Scientist: The target is a DUF2218 domain-containing protein from Pseudomonas.

Target sequence: MQPSRYDAARSRIQAALAPLECHFTNRDSRGTFAFKAIDPQGVIHFESGRIRTAIYCNPTSLHHLLVAARKKLLAQNIELESWDERLTLEMIGQWEKAAKRTRR

Starting antibody Fv, numbered sequentially along each chain: VH: EVQLVQSGAEVKKPGESLKISCKGSGYTFADFLIGWVRQMPGKGLEWMGIIFPDDSDTRYSPSFQGQVTISADKSITTAYLQWSSLKASDTAMYYCARFEDPEGFDYWGQGTLVTVSS VL: DIVMTQTPLSSPVTLGQPASISCRSSQSLLDSDGYTYLSWLQQRPGQPPRLLIYDATYRFSGVPDRFSGSGAGTDFTLKISRVEAEDVGVYYCMQYFQAPLTFGGGTKVEIK

A model of the two together, with the target as the first chain:
Amino acid sequence: MQPSRYDAARSRIQAALAPLECHFTNRDSRGTFAFKAIDPQGVIHFESGRIRTAIYCNPTSLHHLLVAARKKLLAQNIELESWDERLTLEMIGQWEKAAKRTRR
Amino acid sequence: EVQLVQSGAEVKKPGESLKISCKGSGYTFADFLIGWVRQMPGKGLEWMGIIFPDDSDTRYSPSFQGQVTISADKSITTAYLQWSSLKASDTAMYYCARFEDPEGFDYWGQGTLVTVSS
Amino acid sequence: DIVMTQTPLSSPVTLGQPASISCRSSQSLLDSDGYTYLSWLQQRPGQPPRLLIYDATYRFSGVPDRFSGSGAGTDFTLKISRVEAEDVGVYYCMQYFQAPLTFGGGTKVEIK
């Protein structure tokens, strides 16, 4: 059975922020969840906001969220494992088209 | 164009089972949650529950927990609301609606009238 | 549960005049992401509900600009600047901040 996009998203988040442990909230009635990235001493180094289905169900949108999270952590001198996640120009193009919902 | 088309009106007797449907089209069905809303005759709106069709993750209002079953089949872009044993008090209009964060219930089905009488 | 209190129960209005509908939530609907999880729905006689306003103030696609939403936190208002015959119906506020999702009791707008 293929993992759901929710399960896949959590696995990608854990992989992207290794060796930090990611602790996830349960999904709420809007389908959203959040996570914290915690070191072995129990110190929280990153807290997401609520992650919407439009973000975690879209591989490119989730990738951009994880790039931003890694950038923040690396700027704090937190050591992270290398992260082997590739985006194609097609995936980036698909994300740009899908990200047309506007709320300003 | 986003559409939610519900199954037709039902006339039932107490104790009978029923499964009504909500078929989505014009969008990627598995990407959005589907909610069910009851409207009793002459009354307001009541949220019954919501499902994410991609993995069938479901939440029920406490008022409806154990009273109905919400399900979906994403392969035919359809959500369902089901009773194992209808009561006269189940007489109502039932709406399905698509849910998108942050817009909420943005598109609604036409409604399915369920009449349960002895 | 978040209680949604809607007033008035009925709003008879002269064609072309404004209407104003209030909704109060028992707790703030503003989330950490900056969105206010409050919507306004219109239900015309014999029809399903229709989304008018989301995030307390934003008009949904295809909704006429005579409809506007305002408010923040716990107190919200829907205004119709010039009521038209097709605006007759029942208006509901709804919170989608948390489960259970809850609706106001409705406000009937009618032409007097």
């Amino acid at each position: 059975m293929q993992p759901s996009r929710y399960d896949a998203a959590r696995s990608r988040i854990q992989a992207a922020l290794a060796p930090l442990e990611c602790h996830f909230t349960n999904r709420d009635s809007r389908g959203t969840f959040a996570f914290k990235a915690i070191d072995p001493q129990g110190v929280i180094h990153f807290e997401s906001g609520r992650i919407r289905t439009a973000i975690y169900c879209n591989p490119t949108s989730l990738h951009h969220l994880l790039v931003a999270a890694r950038k923040k952590l690396l700027a704090q001198n937190i050591e992270l494992e290398s992260w082997d996640e590739r985006l194609t120009l097609e995936m980036i193009g698909q994300w740009e088209k899908a990200a047309k919902r506007t709320r300003r | 164009e986003v559409q939610l088309v519900q199954s037709g009106a039902e006339v039932k007797k107490p104790g009978e089972s029923l499964k009504i449907s909500c078929k989505g089209s014009g969008y990627t069905f598995a990407d959005f949650l589907i909610g069910w809303v009851r409207q009793m005759p002459g009354k307001g709106l009541e949220w019954m529950g919501i499902i994410f069709p991609d993995d069938s993750d479901t939440r029920y209002s406490p008022s409806f927990q154990g009273q109905v079953t919400i399900s979906a089949d994403k392969s035919i872009t359809t959500a369902y609301l089901q009773w194992s044993s209808l009561k006269a008090s189940d007489t109502a209009m039932y709406y399905c609606a698509r849910f998108e964060d942050p817009e909420g219930f943005d598109y609604w089905g036409q409604g399915t009238l369920v009449t349960v009488s002895s | 549960d978040i209680v949604m209190t809607q007033t008035p129960l009925s709003s008879p209005v002269t064609l072309g005049q404004p209407a104003s509908i209030s909704c109060r939530s028992s707790q703030s609907l503003l989330d950490s992401d900056g969105y206010t999880y409050l919507s306004w729905l219109q239900q015309r006689p014999g029809q399903p509900p229709r989304l008018l306003i989301y995030d307390a103030t934003y008009r949904f696609s295809g909704v006429p600009d005579r409809f506007s939403g305002s408010g923040a936190g716990t107190d919200f208002t829907l205004k119709i600047s010039r009521v038209e015959a097709e605006d007759v119906g029942v208006y509901y506020c709804m919170q989608y901040f948390q489960a259970p999702l809850t609706f106001g009791g409705g406000t009937k707008v009618e032409i007097k």

Colleague: Every structure and outcome here is a computed prediction, not a measurement.

Scientist: Heavy Ala30, in CDR-H1, hydrogen-bonds to target Arg5 through its backbone. Were the binder to carry heavy A30T, how would it fare against the starting design?

Colleague: It is predicted to do better, and becomes the current lead. The threonine keeps that backbone bond. Elsewhere, heavy Asp101 gains a salt bridge to target Arg30 and heavy Arg59 meets target Ser29, while heavy Asp54 and light Ala99 lose hydrogen bonds. With the local contact unchanged, the reason for the gain is unclear.

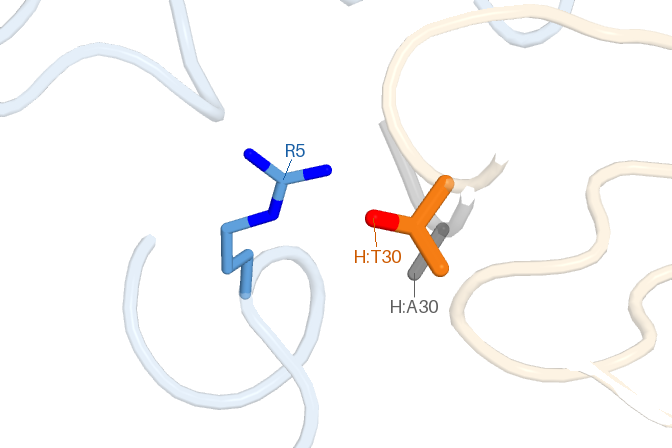
Heavy A30T beside target Arg5, with the old side chain gray, the new one orange and the target blue. In every panel, a dashed line is a polar contact in that particular model; the text follows the consensus of the predictions, so the two can differ.

Scientist: Heavy Phe52, in CDR-H2, rests against Thr53 and Cys57 in a target helix. How would binding shift with heavy F52S?

Colleague: It would likely weaken sharply. No reliable pose emerges for this variant. Serine is probably too small and polar to replace the ring's cover over the helix.

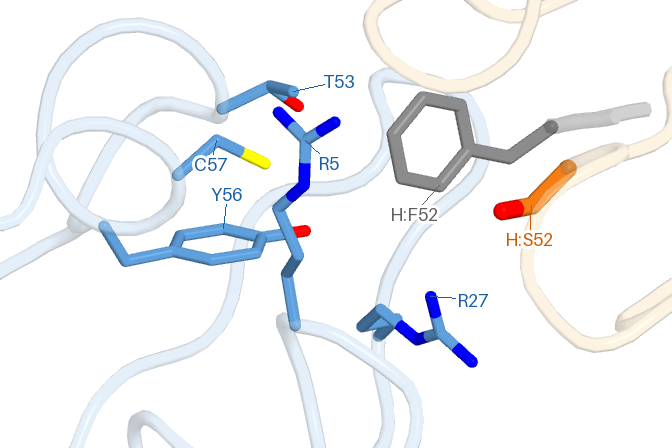
Heavy F52S with target Arg5, Arg27, Thr53, Tyr56 and Cys57.

Scientist: Heavy Phe99, in CDR-H3, lies against target Arg30. Is heavy F99I a gain, a loss or a wash?

Colleague: A large predicted loss, and the binder cannot be placed with confidence. Isoleucine is also hydrophobic, which suggests that shape matters: a flat ring can lie along an arginine as a branched side chain cannot.

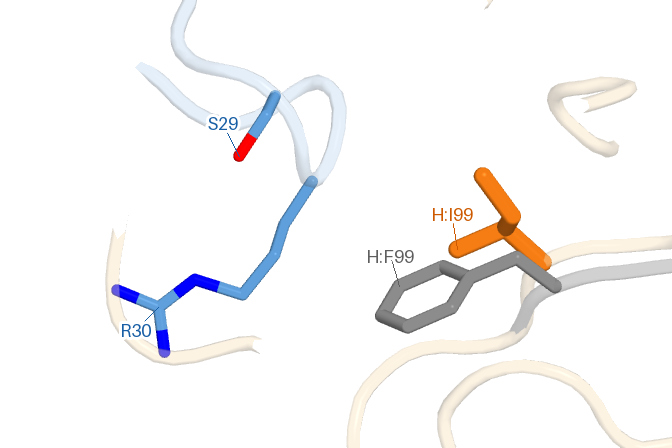
Heavy F99I with target Ser29 and Arg30.

Scientist: Heavy Asp31, in CDR-H1, forms a salt bridge with target Arg5. What's the likely effect of heavy D31Q?

Colleague: Likely a loss in binding. Glutamine still touches target Arg5 but has no charge to pair with it, and heavy Thr30 and Asp54 lose their bonds to that arginine too. The aspartate may help hold it in place for all three.

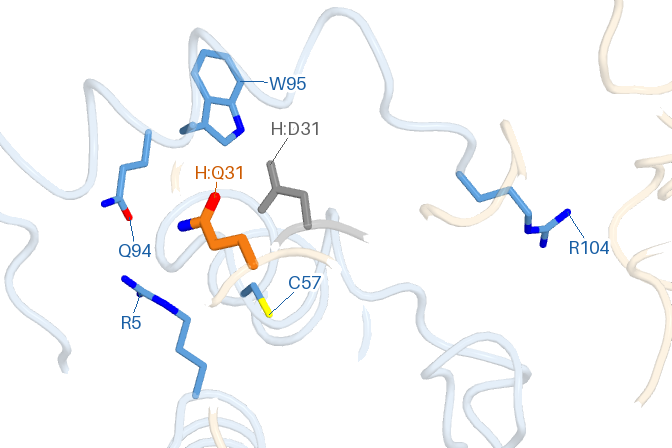
Heavy D31Q with target residues including Arg5 and Cys57.

Scientist: Heavy Asp57, in CDR-H2, makes a salt bridge with target Arg27, and the backbone of light Phe97, in CDR-L3, hydrogen-bonds to target Arg30. What's the verdict on heavy D57F together with light F97L?

Colleague: Favourable: predicted binding improves, and both mutations enter the current lead. The new phenylalanine lies across target Arg27 and Asp28, while the leucine keeps the backbone bond. Covering this loop, and removing an acid near target Asp28, may outweigh the lost salt bridge, but neither mutation can be credited alone.

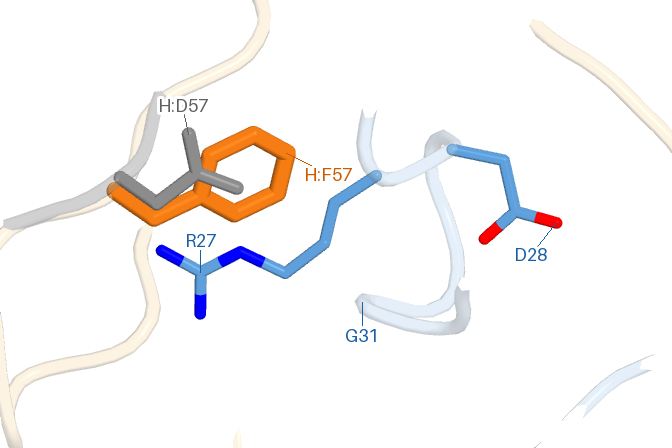
Heavy D57F with target Arg27, Asp28 and Gly31.

Scientist: Light Leu101, in CDR-L3, only grazes target Ser29. What do you predict for complex formation with light L101F?

Colleague: It is predicted to be favoured, making this variant the current lead. The phenylalanine presses against target Ser29 and Arg30, and heavy Arg59 regains a contact with that serine lost in the previous step. The larger ring probably fills space that leucine leaves open.

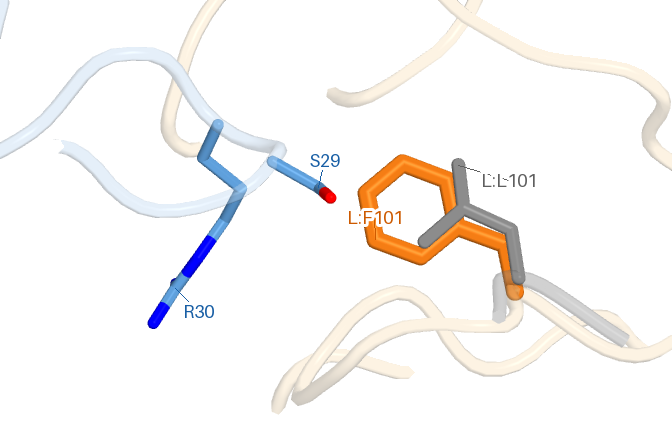
Light L101F with target Ser29 and Arg30.

Scientist: Heavy Asp54, in CDR-H2, has a salt bridge to target Arg5. How would a binder carrying heavy D54K fare relative to the current lead?

Colleague: Likely far worse, with no trustworthy pose. Reversing the charge presumably turns attraction to the arginine into repulsion.

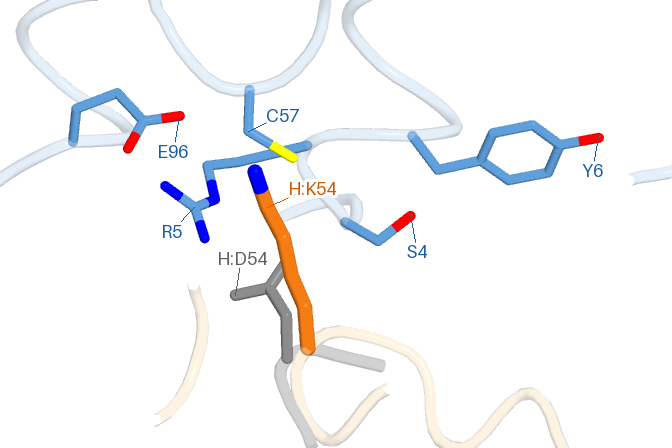
Heavy D54K, laid onto the earlier design's pose, with target residues including Ser4, Arg5 and Tyr6.

Scientist: Heavy Asp31 pairs with target Arg5, and heavy Arg59, in CDR-H2, touches target Ser29. How would binding shift with both heavy D31E and heavy R59S?

Colleague: It is expected to weaken. The glutamate merely brushes target Arg5 and Thr53, without the salt bridge, while the new serine hydrogen-bonds to target Ser29. One extra methylene may put the acid out of position, though this variant does not separate the two mutations.

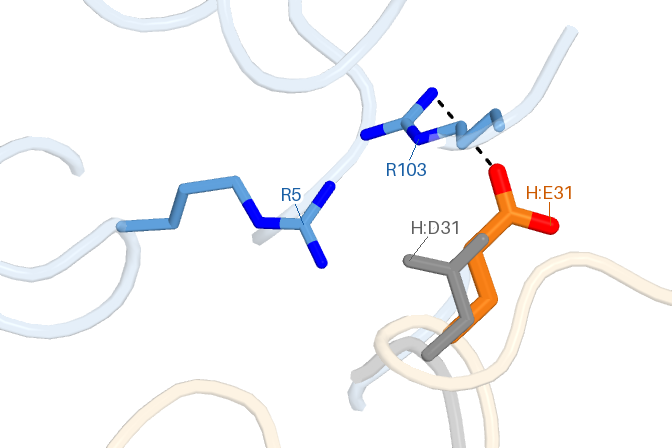
Heavy D31E with target Arg5 and Arg103.

Scientist: Heavy Asp55, in CDR-H2, sits against target Ser4 and forms a salt bridge with target Arg27. A quick check on heavy D55W: gain, loss or wash?

Colleague: A large predicted loss, leaving no dependable picture of the complex. Tryptophan removes the charge and may also be too bulky here.

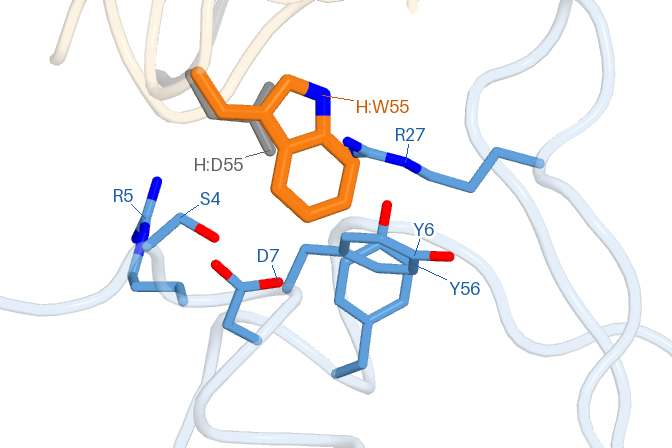
Heavy D55W, laid onto the earlier design's pose, with target residues including Ser4, Arg5 and Arg27.

Scientist: Back to heavy Arg59, which leans on target Ser29. What's the likely effect of heavy R59Q alone?

Colleague: Likely no real change, so the current lead keeps arginine. Glutamine preserves the contact and adds a hydrogen bond to target Ser29, while heavy Phe57 slips off target Gly31. The positive charge seems dispensable.

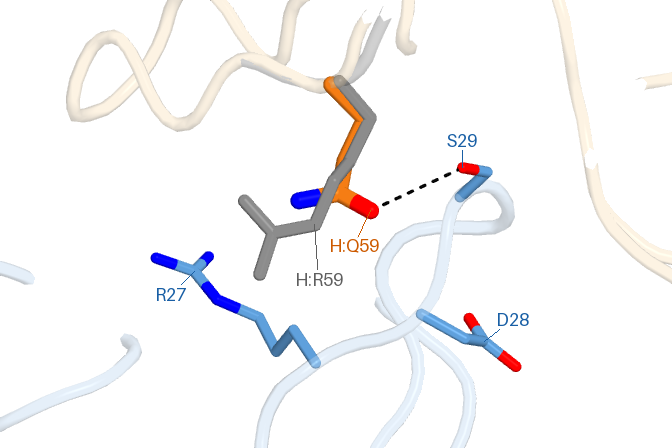
Heavy R59Q with target Arg27, Asp28 and Ser29.

Scientist: What's the verdict on heavy D54S, which puts a small, neutral residue where aspartate pairs with target Arg5?

Colleague: Unfavourable, with much weaker predicted binding. Serine touches target Arg5 and hydrogen-bonds to its backbone, but the salt bridge is gone. Heavy Thr30 also loses its bond, and heavy Trp47 and Ile50 come away from target Ser29. Since even a neutral replacement is costly, the negative charge itself appears to matter.

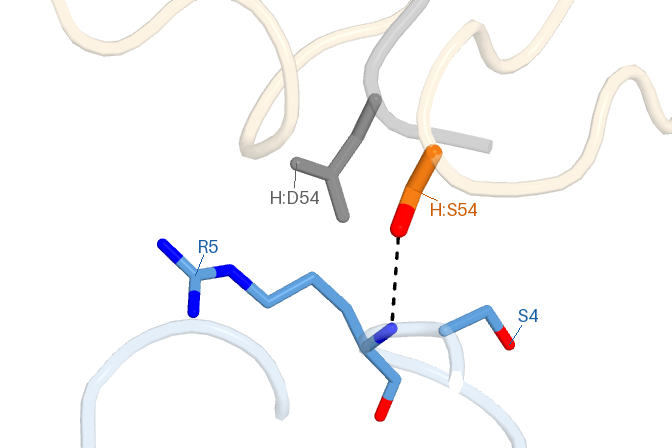
Heavy D54S with target Ser4 and Arg5.

Scientist: Heavy D54W replaces that same partner of target Arg5 with a large aromatic residue. What is the outcome for complex formation?

Colleague: It is predicted to be strongly disfavoured, and the pose is uncertain. Tryptophan can stack on arginine, but here that apparently cannot stand in for the salt bridge.

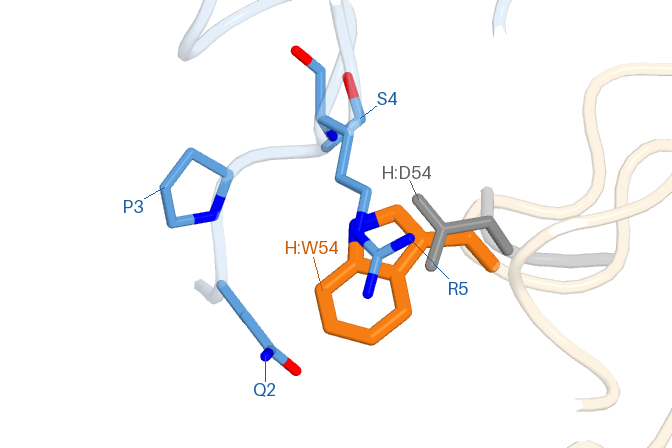
Heavy D54W with target Gln2, Pro3, Ser4 and Arg5.

Scientist: Heavy Glu103, in CDR-H3, makes no lasting contact with the target. How would heavy E103P compare with the current lead?

Colleague: Likely on par, and it is not carried forward. Proline makes no consistent contact either, though heavy Leu33 loses touch with target Arg30, and heavy Phe57 with target Gly31. An acid without a partner on the target probably contributes little.

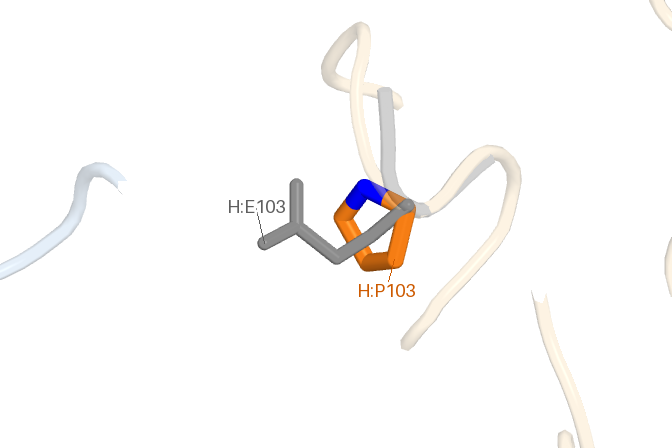
Heavy E103P, with the old binder laid onto the new pose and no target residue near enough to draw.

Scientist: Light Tyr96, in CDR-L3, just skims target Arg30. How would binding shift with light Y96D?

Colleague: It is not expected to shift, so tyrosine stays. The aspartate bonds to target Arg30 through its backbone, but light Tyr37 and Leu97 lose their hydrogen bonds to that residue. The arginine seems to trade partners, and the added charge forms no salt bridge.

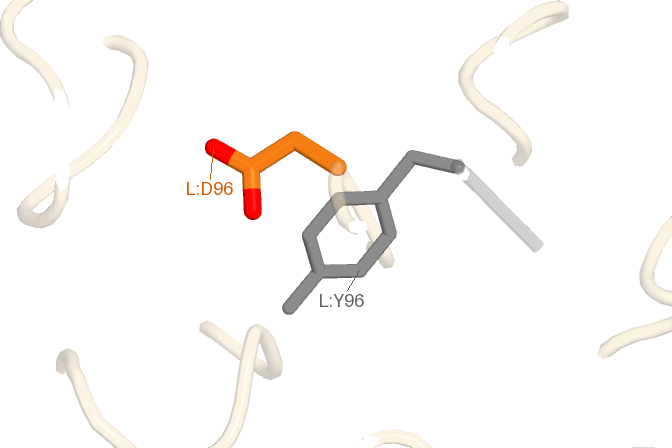
Light Y96D, with no target residue near enough to draw.

Scientist: Heavy Thr30 holds target Arg5 by a backbone hydrogen bond. Is heavy T30D a gain, a loss or a wash?

Colleague: A predicted wash, and threonine remains. Aspartate makes the same bond and adds no salt bridge. Alanine makes that bond too, so the contacts do not explain why the two polar residues fare better.

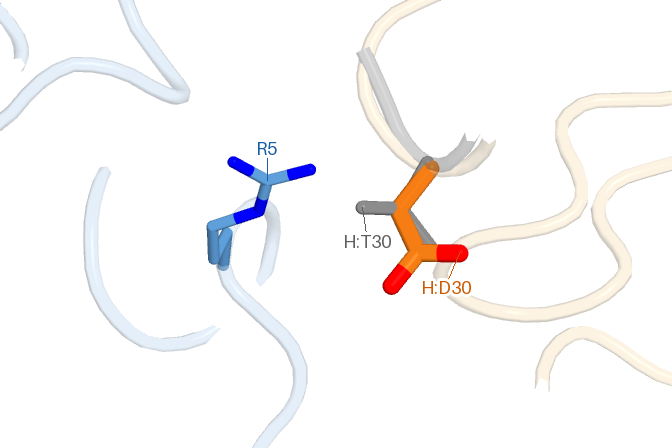
Heavy T30D beside target Arg5, with the old binder laid onto the new pose.

Scientist: Heavy Asp101, in CDR-H3, forms salt bridges with target Arg30 and Arg50 and touches target Arg52. What's the likely effect of heavy D101W?

Colleague: A predicted loss in binding. Tryptophan keeps only the contact with target Arg52, and light Asp31 and Asp33 also lose their salt bridges to target Arg50. Light Tyr96 gains a backbone bond to target Arg30, apparently too little to offset the disrupted network of charges.

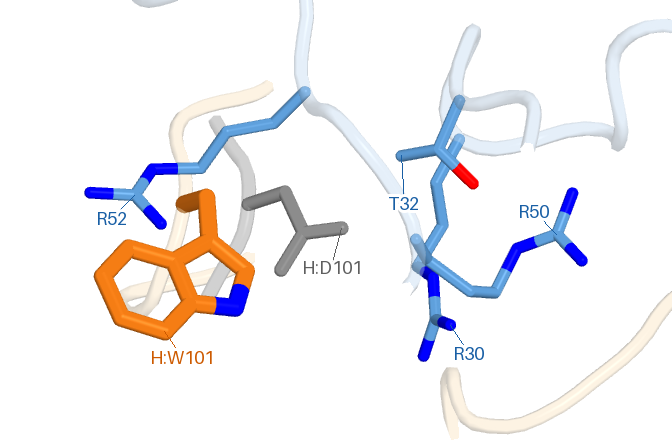
Heavy D101W with target Arg30, Thr32, Arg50 and Arg52.

Scientist: What's the verdict on heavy D31Y, which puts a ring where the CDR-H1 aspartate pairs with target Arg5?

Colleague: Unfavourable, with far weaker predicted binding. Tyrosine makes a backbone hydrogen bond with target Thr53 and lies against target Cys57 and Asn58. However, the salt bridge goes, as do heavy Thr30's bond and the contacts of heavy Trp47 and Ile50 with target Ser29. The new contacts seem a poor exchange for a well-placed charge.

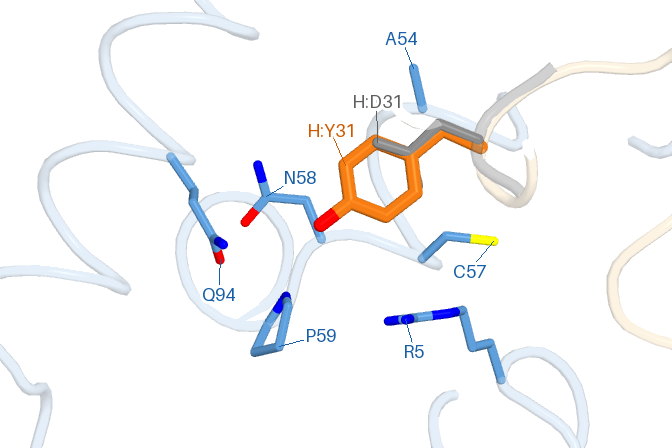
Heavy D31Y, with the old binder laid onto the new pose, near target residues including Arg5, Cys57 and Asn58.

Scientist: Which design ranks best overall?

Colleague: The variant carrying heavy A30T and D57F with light F97L and L101F, which is predicted to bind far better than the start.

Its sequence: VH: EVQLVQSGAEVKKPGESLKISCKGSGYTFTDFLIGWVRQMPGKGLEWMGIIFPDDSFTRYSPSFQGQVTISADKSITTAYLQWSSLKASDTAMYYCARFEDPEGFDYWGQGTLVTVSS VL: DIVMTQTPLSSPVTLGQPASISCRSSQSLLDSDGYTYLSWLQQRPGQPPRLLIYDATYRFSGVPDRFSGSGAGTDFTLKISRVEAEDVGVYYCMQYLQAPFTFGGGTKVEIK

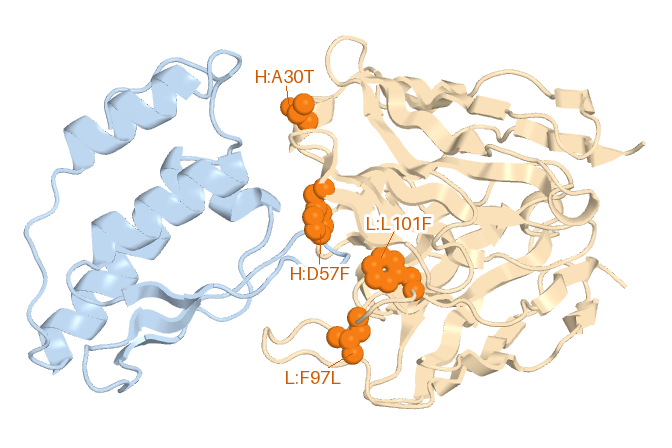
The whole final complex, with the target pale blue, the binder pale orange and side chains that differ from the start as orange spheres.

Scientist: So what does this target want from a binder?

Colleague: The predictions favour precisely placed aspartates facing its arginines: heavy Asp31 and Asp54 for target Arg5, heavy Asp55 for target Arg27, and heavy Asp101 for target Arg30 and Arg50. Light Asp31, Asp33 and Tyr37 join that last cluster, although no variant tests them.

They also favour phenylalanines that cover the target's surface: heavy Phe52 on the helix, and heavy Phe99 and light Phe101 around target Arg30. Heavy Phe57 fits the pattern, but its gain is shared with light Leu97. At heavy position 30, threonine or aspartate serves.

There is some latitude at heavy positions 59 and 103 and light position 96. The predictions argue against giving up the rings at heavy positions 52 and 99, or swapping those four heavy-chain aspartates for neutral, bulky or positive residues, even when the replacement makes new contacts of its own.